The target was a DUF3870 domain-containing protein from Aquificaceae: MGAIGPYHYKVWVIGDILDRYESCKNGARKPKAKLFVKPSEEKKLNRNAYFENVVIYAVDIENIIESLESPLREIIAGRYFEGDVRTFMEDFGIRSRREARRLIVRAVNKFFHEVERYRRSTKNTA

The starting binder was an antibody Fv with this sequence: VH: QITLKESGPTLVKPTQTLTLTCTFSGFSPSGTVLGDSWIRQPPGKALEWLASISLFDNEYNNPSLKSRLTVTKDTSKNQVVLTMTNMDPVDTATYYCARLTIDEETESIGGIWGQGTLVTVSS VL: DIQMTQSPSSLSTSVGDRVTITCRASQDINYFLAWYQQKPGKAPKLLIYAADNLQSGVASRFSGSGSGTDFTFTISSLQPEDVATYFCQQYRSKLLTFGQGTKLEIK

This is the structural model for those sequences.
């Protein structure tokens, strides 16, 4: 069977973003903490990264989550994309596994798109 | 071509803290670095993942060793540092660092490993 | 955590033989599986990523297959230089885990 699909790569990256965001929100880090800072020396060793030379704050991730329509917002906030789909189905009263998976995929794609859009609009740290 | 090199003490006494440094040099392949990991291998035994630090500076630790491990990153020196507390003779192993990358176009995931450093824990 | 069960633990066979090694995950890891080769005294070398994708520069006699929980690594025709220990590794989870390894020897 072929290579990793774009979806599963997005799940990896999104999970990493949310891990940092939750750490900030739960008091391990301050609310305005930077989630991503471009390392000055790493430029020599890497091409432009997926999240090139941008700063993403915890408040930015929170705003993106809050901008999502239901049930996409709850899927991302509750991290249903990382768990057994049956848990999502039970919690939201969804009887169709296909519909549940379709909603989860949509939530992942939408959140990833919004983070990318935010990345493009963000200026360098000052 | 990127090169990873582990450095630090080769002999540590029981109860001491081990500090290992992974230094990255050379030219990176195409793609995005997703994270850097520490893996160990006791002589003649299986590989055991210890900890990772991600692109977003999240630390992920092997649950069986979680309280003993810290991974930090010094991007100005192109280094990732492992700290492991309360060393015991059973922790004698070759310690490797590795870098996980992804090529955004092909979405291929590559792992690049250092040569490893043997750390012996004895009185 | 995701446990990886690899079999056999060792295998002795002849040059030219087909070699098959299996890896089973304790839960669905989709295609997030890698196969490594490790020769004595050396770091592991990535052979296969995403279950069935051959890493650049790796000989075509190596292949992988599977998805979900059951994965297979194959050497179509064993060569003397293939004597090594082989590991699978899942990366579906940020908490990475390796199989126990398969020592491959030539009779």
């Amino acid at each position: 069977m072929g290579a990793i699909g774009p979806y599963h790569y997005k799940v990896w990256v999104i999970g990493d973003i949310l891990d940092r965001y939750e750490s900030c929100k739960n008091g391990a880090r301050k609310p305005k903490a930077k989630l991503f800072v471009k390392p000055s020396e790493e430029k020599k060793l890497n091409r432009n990264a997926y999240f090139e030379n941008v700063v993403i704050y915890a408040v930015d991730i929170e705003n993106i989550i809050e901008s999502l329509e239901s049930p996409l917002r709850e899927i991302i906030a509750g991290r249903y994309f990382e768990g057994d789909v049956r848990t999502f189905m039970e919690d939201f009263g969804i009887r169709s596994r296909r519909e549940a998976r379709r909603l989860i995929v949509r939530a992942v794609n939408k959140f990833f798109h919004e983070v990318e859009r935010y990345r493009r609009s963000t200026k360098n740290t000052a | 071509q990127i090169t990873l090199k582990e450095s630090g003490p080769t002999l540590v006494k029981p109860t001491q803290t081990l500090t290992l440094t992974c230094t990255f040099s050379g030219f990176s392949p195409s793609g995005t670095v997703l994270g850097d990991s520490w893996i160990r291998q006791p002589p003649g035994k299986a590989l055991e993942w210890l900890a990772s630090i991600s692109l977003f500076d999240n630390e992920y630790n092997n649950p069986s060793l979680k309280s003993r491990l810290t991974v930090t990153k010094d991007t100005s020196k192109n280094q990732v540092v492992l700290t492991m507390t309360n060393m015991d003779p059973v922790d004698t192993a070759t310690y490797y660092c590795a870098r996980l990358t992804i090529d955004e176009e092909t979405e291929s995931i590559g792992g690049i490993w250092g040569q490893g450093t043997l750390v012996t824990v004895s009185s | 955590d995701i446990q990886m069960t690899q079999s056999p633990s060792s295998l002795s066979t002849s040059v030219g033989d087909r070699v098959t090694i299996t890896c089973r995950a304790s839960q669905d890891i989709n295609y997030f599986l890698a196969w490594y080769q490790q020769k004595p005294g050396k770091a592991p070398k990535l052979l296969i990523y995403a279950a069935d994708n051959l890493q650049s520069g790796v000989a075509s006699r190596f292949s992988g297959s599977g998805s979900g929980t059951d994965f297979t690594f194959t050497i179509s025709s064993l060569q003397p230089e293939d004597v090594a220990t082989y590991f699978c590794q899942q990366y579906r989870s940020k908490l990475l885990t390796f199989g126990q390894g398969t020592k491959l020897e030539i009779k």

The site centred on a helical stretch near the target's N-terminus. Heavy-chain CDR-H2 gathered around target D16 and D19, CDR-H3 lay against target G5, P6, Y9 and W12, and the light-chain loops reached target I4, H8 and W12. Residues are numbered sequentially along each chain, not by an antibody scheme. All complexes were modelled, so structures and outcomes alike are predictions rather than measurements.

The first variant combined heavy-chain G31T with light-chain N30D, and predicted affinity increased. In CDR-L1, N30 had hydrogen-bonded to target H8, whereas the aspartate formed a salt bridge with target R101. Heavy-chain position 31 made no lasting contact as either residue. The charge pair was a plausible cause, but the pose also shifted and neither mutation was tried alone. This variant became the working design.

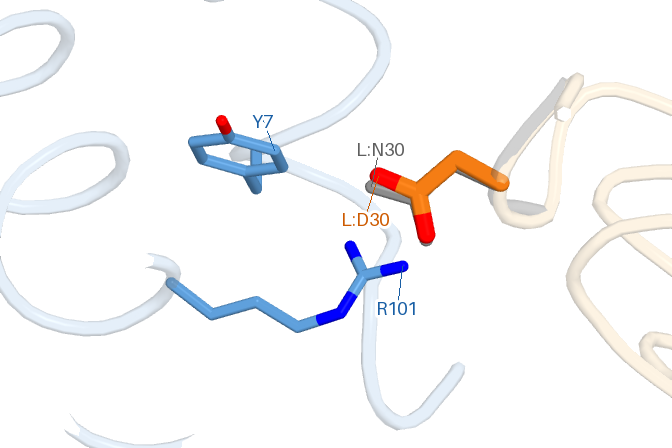
Light-chain N30D is shown near target Y7 and R101, with the old side chain overlaid in gray, the new one in orange and target residues in blue. These views use one predicted model apiece and draw its polar contacts as dashes; the text counts only contacts that most of the models share.

With heavy-chain L55V and F56W, both in CDR-H2, computed binding went down. The shorter valine lost the leucine's packing against target F51, while the tryptophan gained target I56 but gave up V13. Either change may have spoiled the fit to this hydrophobic patch, and both were dropped.

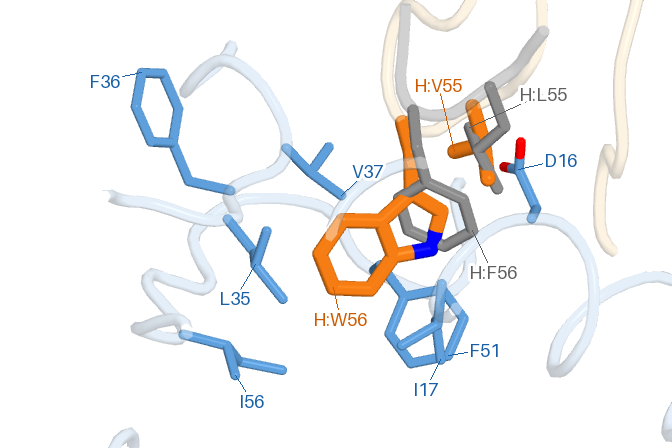
Heavy-chain L55V and F56W are shown with target D16, I17, F36, F51 and I56.

Light-chain K94R, in CDR-L3, was predicted to be deleterious. Both residues hydrogen-bonded to the backbone of target W12, but lysine also lay against W12, whereas arginine leaned on target D16. Conserving the charge was apparently not enough when the packing changed, so lysine stayed.

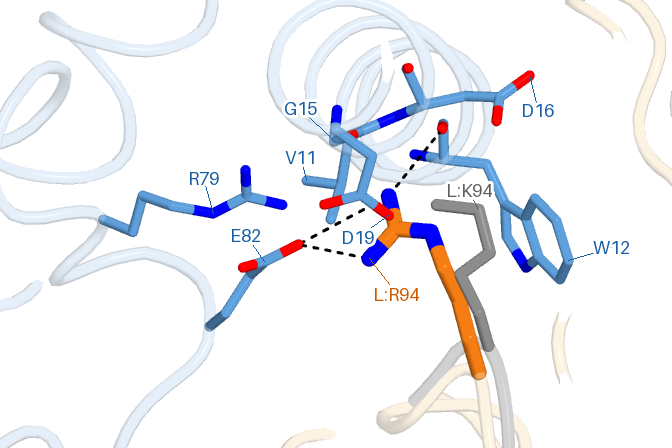
Light-chain K94R is shown beside target W12, G15 and D16.

The modelled interaction got weaker with light-chain D28N and R92S. In CDR-L1, asparagine removed a negative charge close to target D84, but also a salt bridge to target R101. In CDR-L3, the short serine lost the arginine's hydrogen bond to the target F81 backbone and its packing on E82. These losses probably outweighed any relief from repulsion, and the pair was set aside.

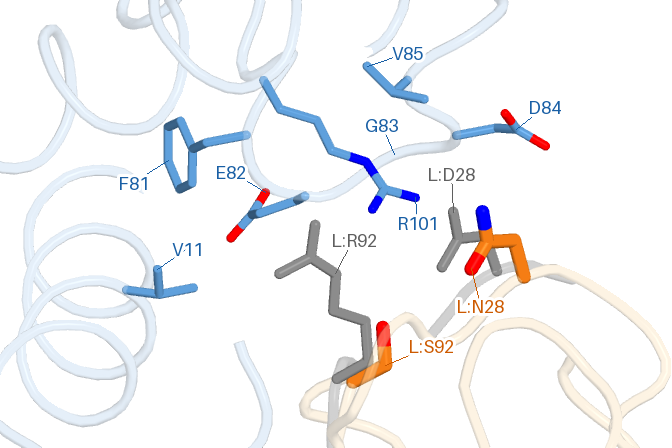
Light-chain D28N and R92S are shown with target F81, E82, D84 and R101.

Heavy-chain S30H was predicted to be neutral. Neither side chain at this CDR-H1 position touched the target consistently, so the added ring seemed to have little to act on. The working design kept serine.

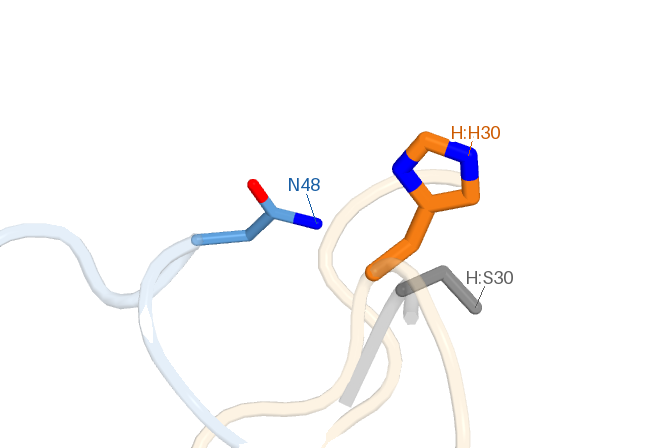
Heavy-chain S30H is shown near target N48.

Computed binding went up with heavy-chain E107N, in CDR-H3. The glutamate had rested against target P6, and the asparagine covered both G5 and P6. A shorter, neutral side chain may suit this uncharged surface, where a carboxylate would shed water without finding a partner. The mutation was carried forward.

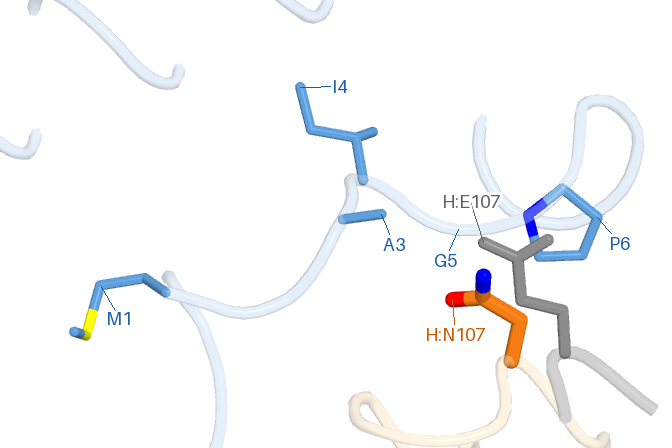
Heavy-chain E107N is shown with target I4, G5 and P6.

Heavy-chain I102F, in the same loop, was predicted to be beneficial. Isoleucine had touched target P6 and Y9, whereas phenylalanine in this model touched only Y9. The gain therefore seemed to lie in the quality of the contact, perhaps because a flat ring meets a tyrosine more broadly than a branched chain does. F102 joined the working design.

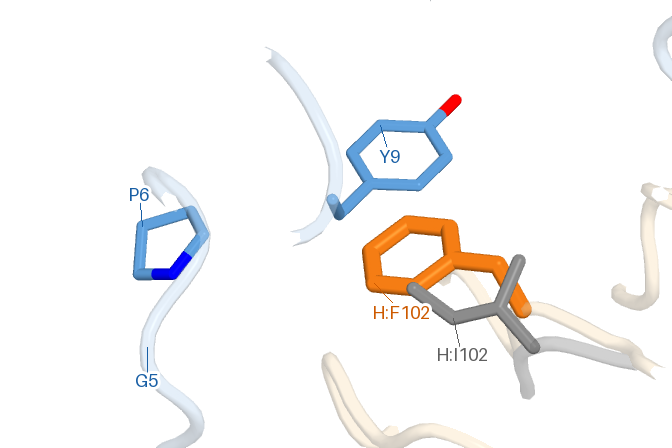
Heavy-chain I102F is shown with target G5, P6 and Y9.

When heavy-chain F27Y was paired with light-chain D30N, predicted affinity decreased sharply. In CDR-H1, F27 had packed against target K44 and L45, but tyrosine only grazed R47. The light-chain reversion reduced the salt bridge with target R101 to a hydrogen bond, and light-chain Y91 lost its hydrogen bond to target H8. The cost could not be divided between the mutations, and neither was kept.

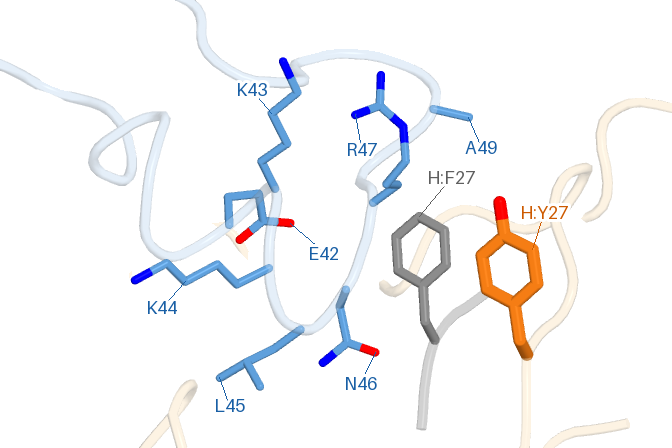
Heavy-chain F27Y is shown near target K44, L45 and R47.

Heavy-chain N58R made the modelled interaction much weaker. This CDR-H2 asparagine had hydrogen-bonded to both the side chain and backbone of target D16 while lying against D19 and R20. The arginine variant could not be placed reliably, so its contacts were unknown. Although a positive charge might seem attractive beside aspartates, the long side chain probably could not reproduce the amide's geometry. N58 was retained.

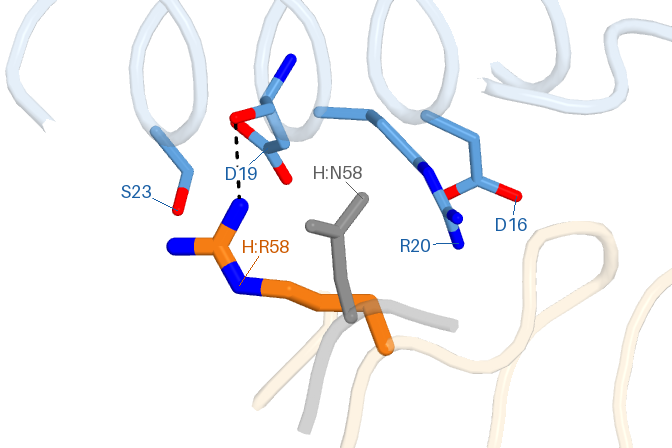
Heavy-chain N58R is shown with target D16, D19, R20 and S23.

Heavy-chain T32I left computed binding about level. Isoleucine reached target Y9 from CDR-H1, where threonine had made no persistent contact, but packing elsewhere on target Y7, H8 and L45 was lost. Gains and losses may have cancelled, and threonine stayed.

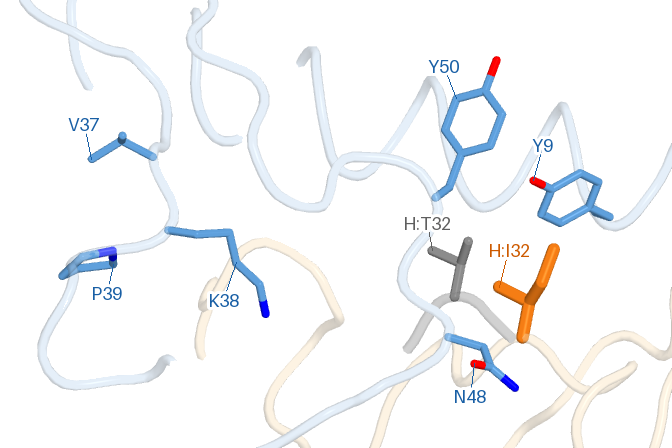
Heavy-chain T32I is shown with target Y9, K38 and Y50.

Predicted affinity was essentially unchanged by heavy-chain D57S. Although the pose shifted, both residues at this CDR-H2 position merely brushed target R20. The aspartate had formed no salt bridge there, which may explain why its charge was dispensable. The mutation was not adopted.

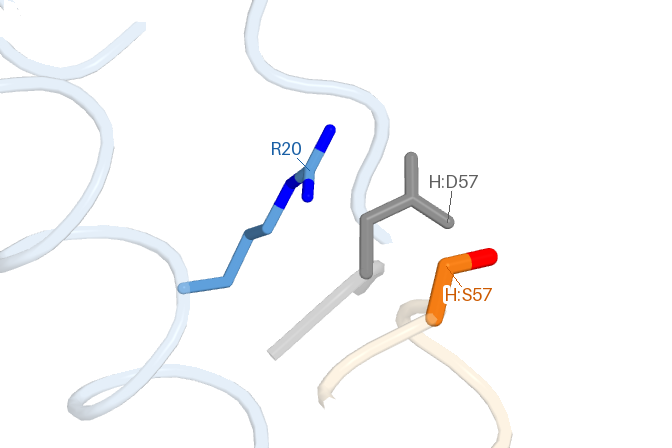
Heavy-chain D57S is shown beside target R20.

With light-chain Y31D, in CDR-L1, the modelled interaction got stronger. Tyrosine had simply rested on target H8, whereas aspartate hydrogen-bonded to it and touched target I4. A small acceptor plausibly suited the histidine better, though the pose also moved and brought heavy-chain I109 against target Y9. The working design took on D31.

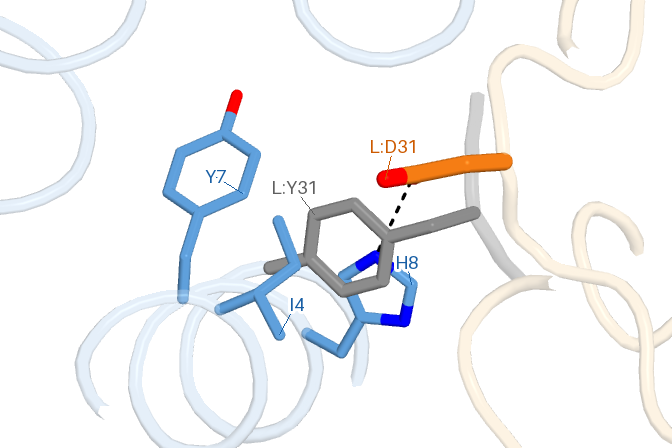
Light-chain Y31D is shown with target I4, Y7 and H8.

Light-chain Y91Q decreased predicted affinity. This CDR-L3 tyrosine had packed against target H8 and W12, hydrogen-bonding to the former and, through its backbone, to the latter. Glutamine kept only a glancing contact with W12. A flexible amide apparently could not replace the ring, so Y91 remained.

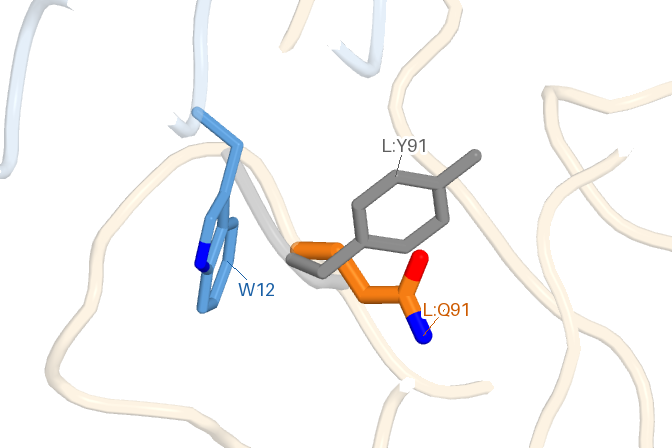
Light-chain Y91Q is shown beside target W12, with the old binder overlaid on the new pose.

For heavy-chain F102Y, the prediction was neutral. In the working design, phenylalanine by now covered target G5, P6 and Y9, and tyrosine did the same. The hydroxyl added no hydrogen bond to the target, suggesting that the ring was what mattered. Phenylalanine was kept.

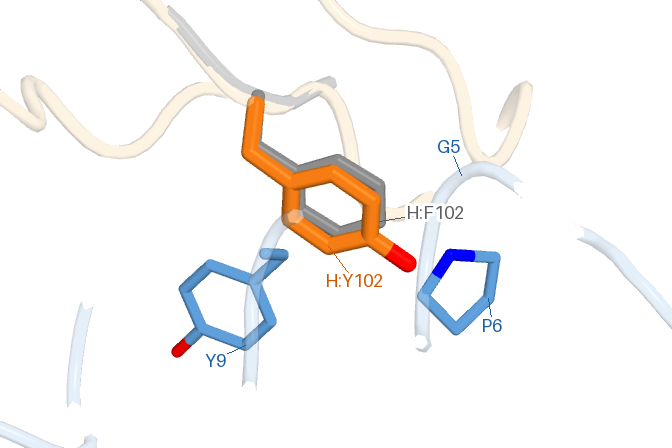
Heavy-chain F102Y is shown as an overlay with target G5, P6 and Y9.

Computed binding held steady with heavy-chain F56Y. Tyrosine preserved the contacts with target D16 and I17, reached I56 and hydrogen-bonded to R119. However, the pose shifted and heavy-chain Y60 lost its hydrogen bond to target D16, possibly offsetting those additions. The working design was unchanged.

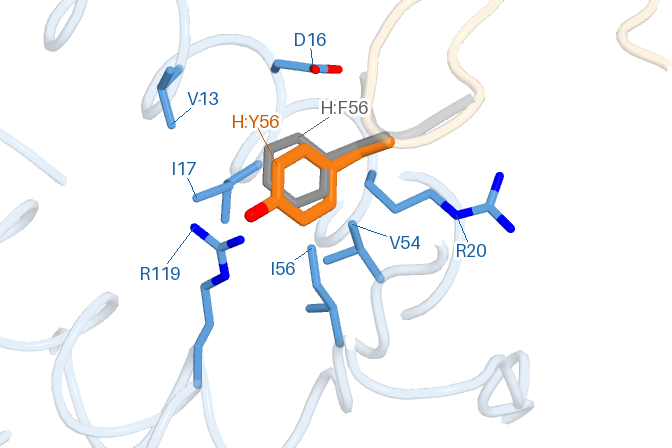
Heavy-chain F56Y is shown as an overlay with target D16, I17, I56 and R119.

Together, heavy-chain F102E and light-chain N53W were predicted to be deleterious. Glutamate still touched target Y9 and gained a salt bridge to R47, but lost G5 and P6, while heavy-chain I109 came away from target H8 and Y9. In CDR-L2, tryptophan packed against target I4, which asparagine had only skimmed. Losing the ring at position 102 was a likely cause, although this variant did not isolate it. Both mutations were discarded.

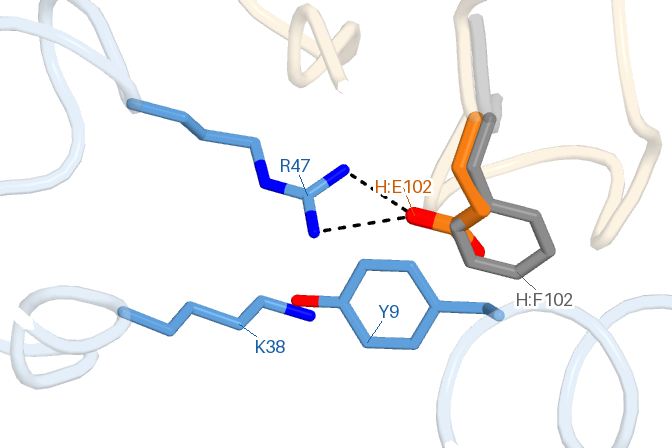
Heavy-chain F102E is shown as an overlay with target Y9, K38 and R47.

The best design overall carried heavy-chain G31T, I102F and E107N with light-chain N30D and Y31D, and its predicted binding was far stronger than that of the start. Its sequence was: VH: QITLKESGPTLVKPTQTLTLTCTFSGFSPSTTVLGDSWIRQPPGKALEWLASISLFDNEYNNPSLKSRLTVTKDTSKNQVVLTMTNMDPVDTATYYCARLTFDEETNSIGGIWGQGTLVTVSS VL: DIQMTQSPSSLSTSVGDRVTITCRASQDIDDFLAWYQQKPGKAPKLLIYAADNLQSGVASRFSGSGSGTDFTFTISSLQPEDVATYFCQQYRSKLLTFGQGTKLEIK

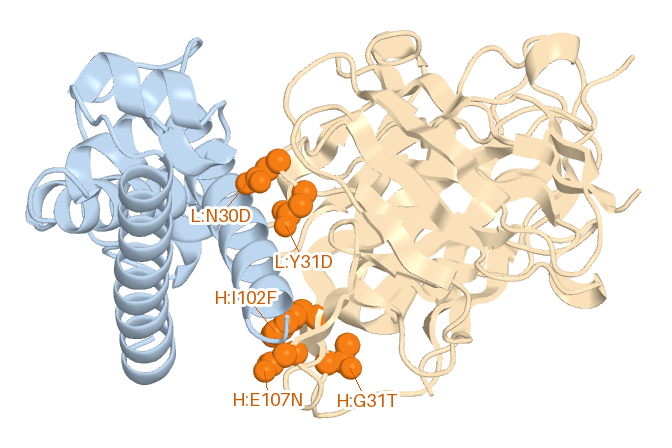
The final complex is shown with the target in pale blue, the binder in pale orange and the mutated side chains as orange spheres.

Against this target, the predictions favored aromatic packing along the helix, flanked by short polar side chains. Heavy-chain position 102 did best with phenylalanine or tyrosine over target G5, P6 and Y9, and heavy-chain 107 with asparagine rather than glutamate. Target H8 and W12 were best served by light-chain Y91, a hydrogen-bonding aspartate at light-chain 31 and lysine at light-chain 94. Target D16 was held by hydrogen bonds from heavy-chain S54, N58 and Y60, with phenylalanine or tyrosine at heavy-chain 56. The favored designs also had light-chain D30 opposite target R101 and retained light-chain D28 and R92 and heavy-chain F27 and L55, although that evidence came from paired mutations.

The predictions argued against arginine at heavy-chain 58 or light-chain 94, and against exchanging the rings on the helix for flexible polar side chains. They also gave little reason to pursue an extra contact when it came at the expense of existing ones.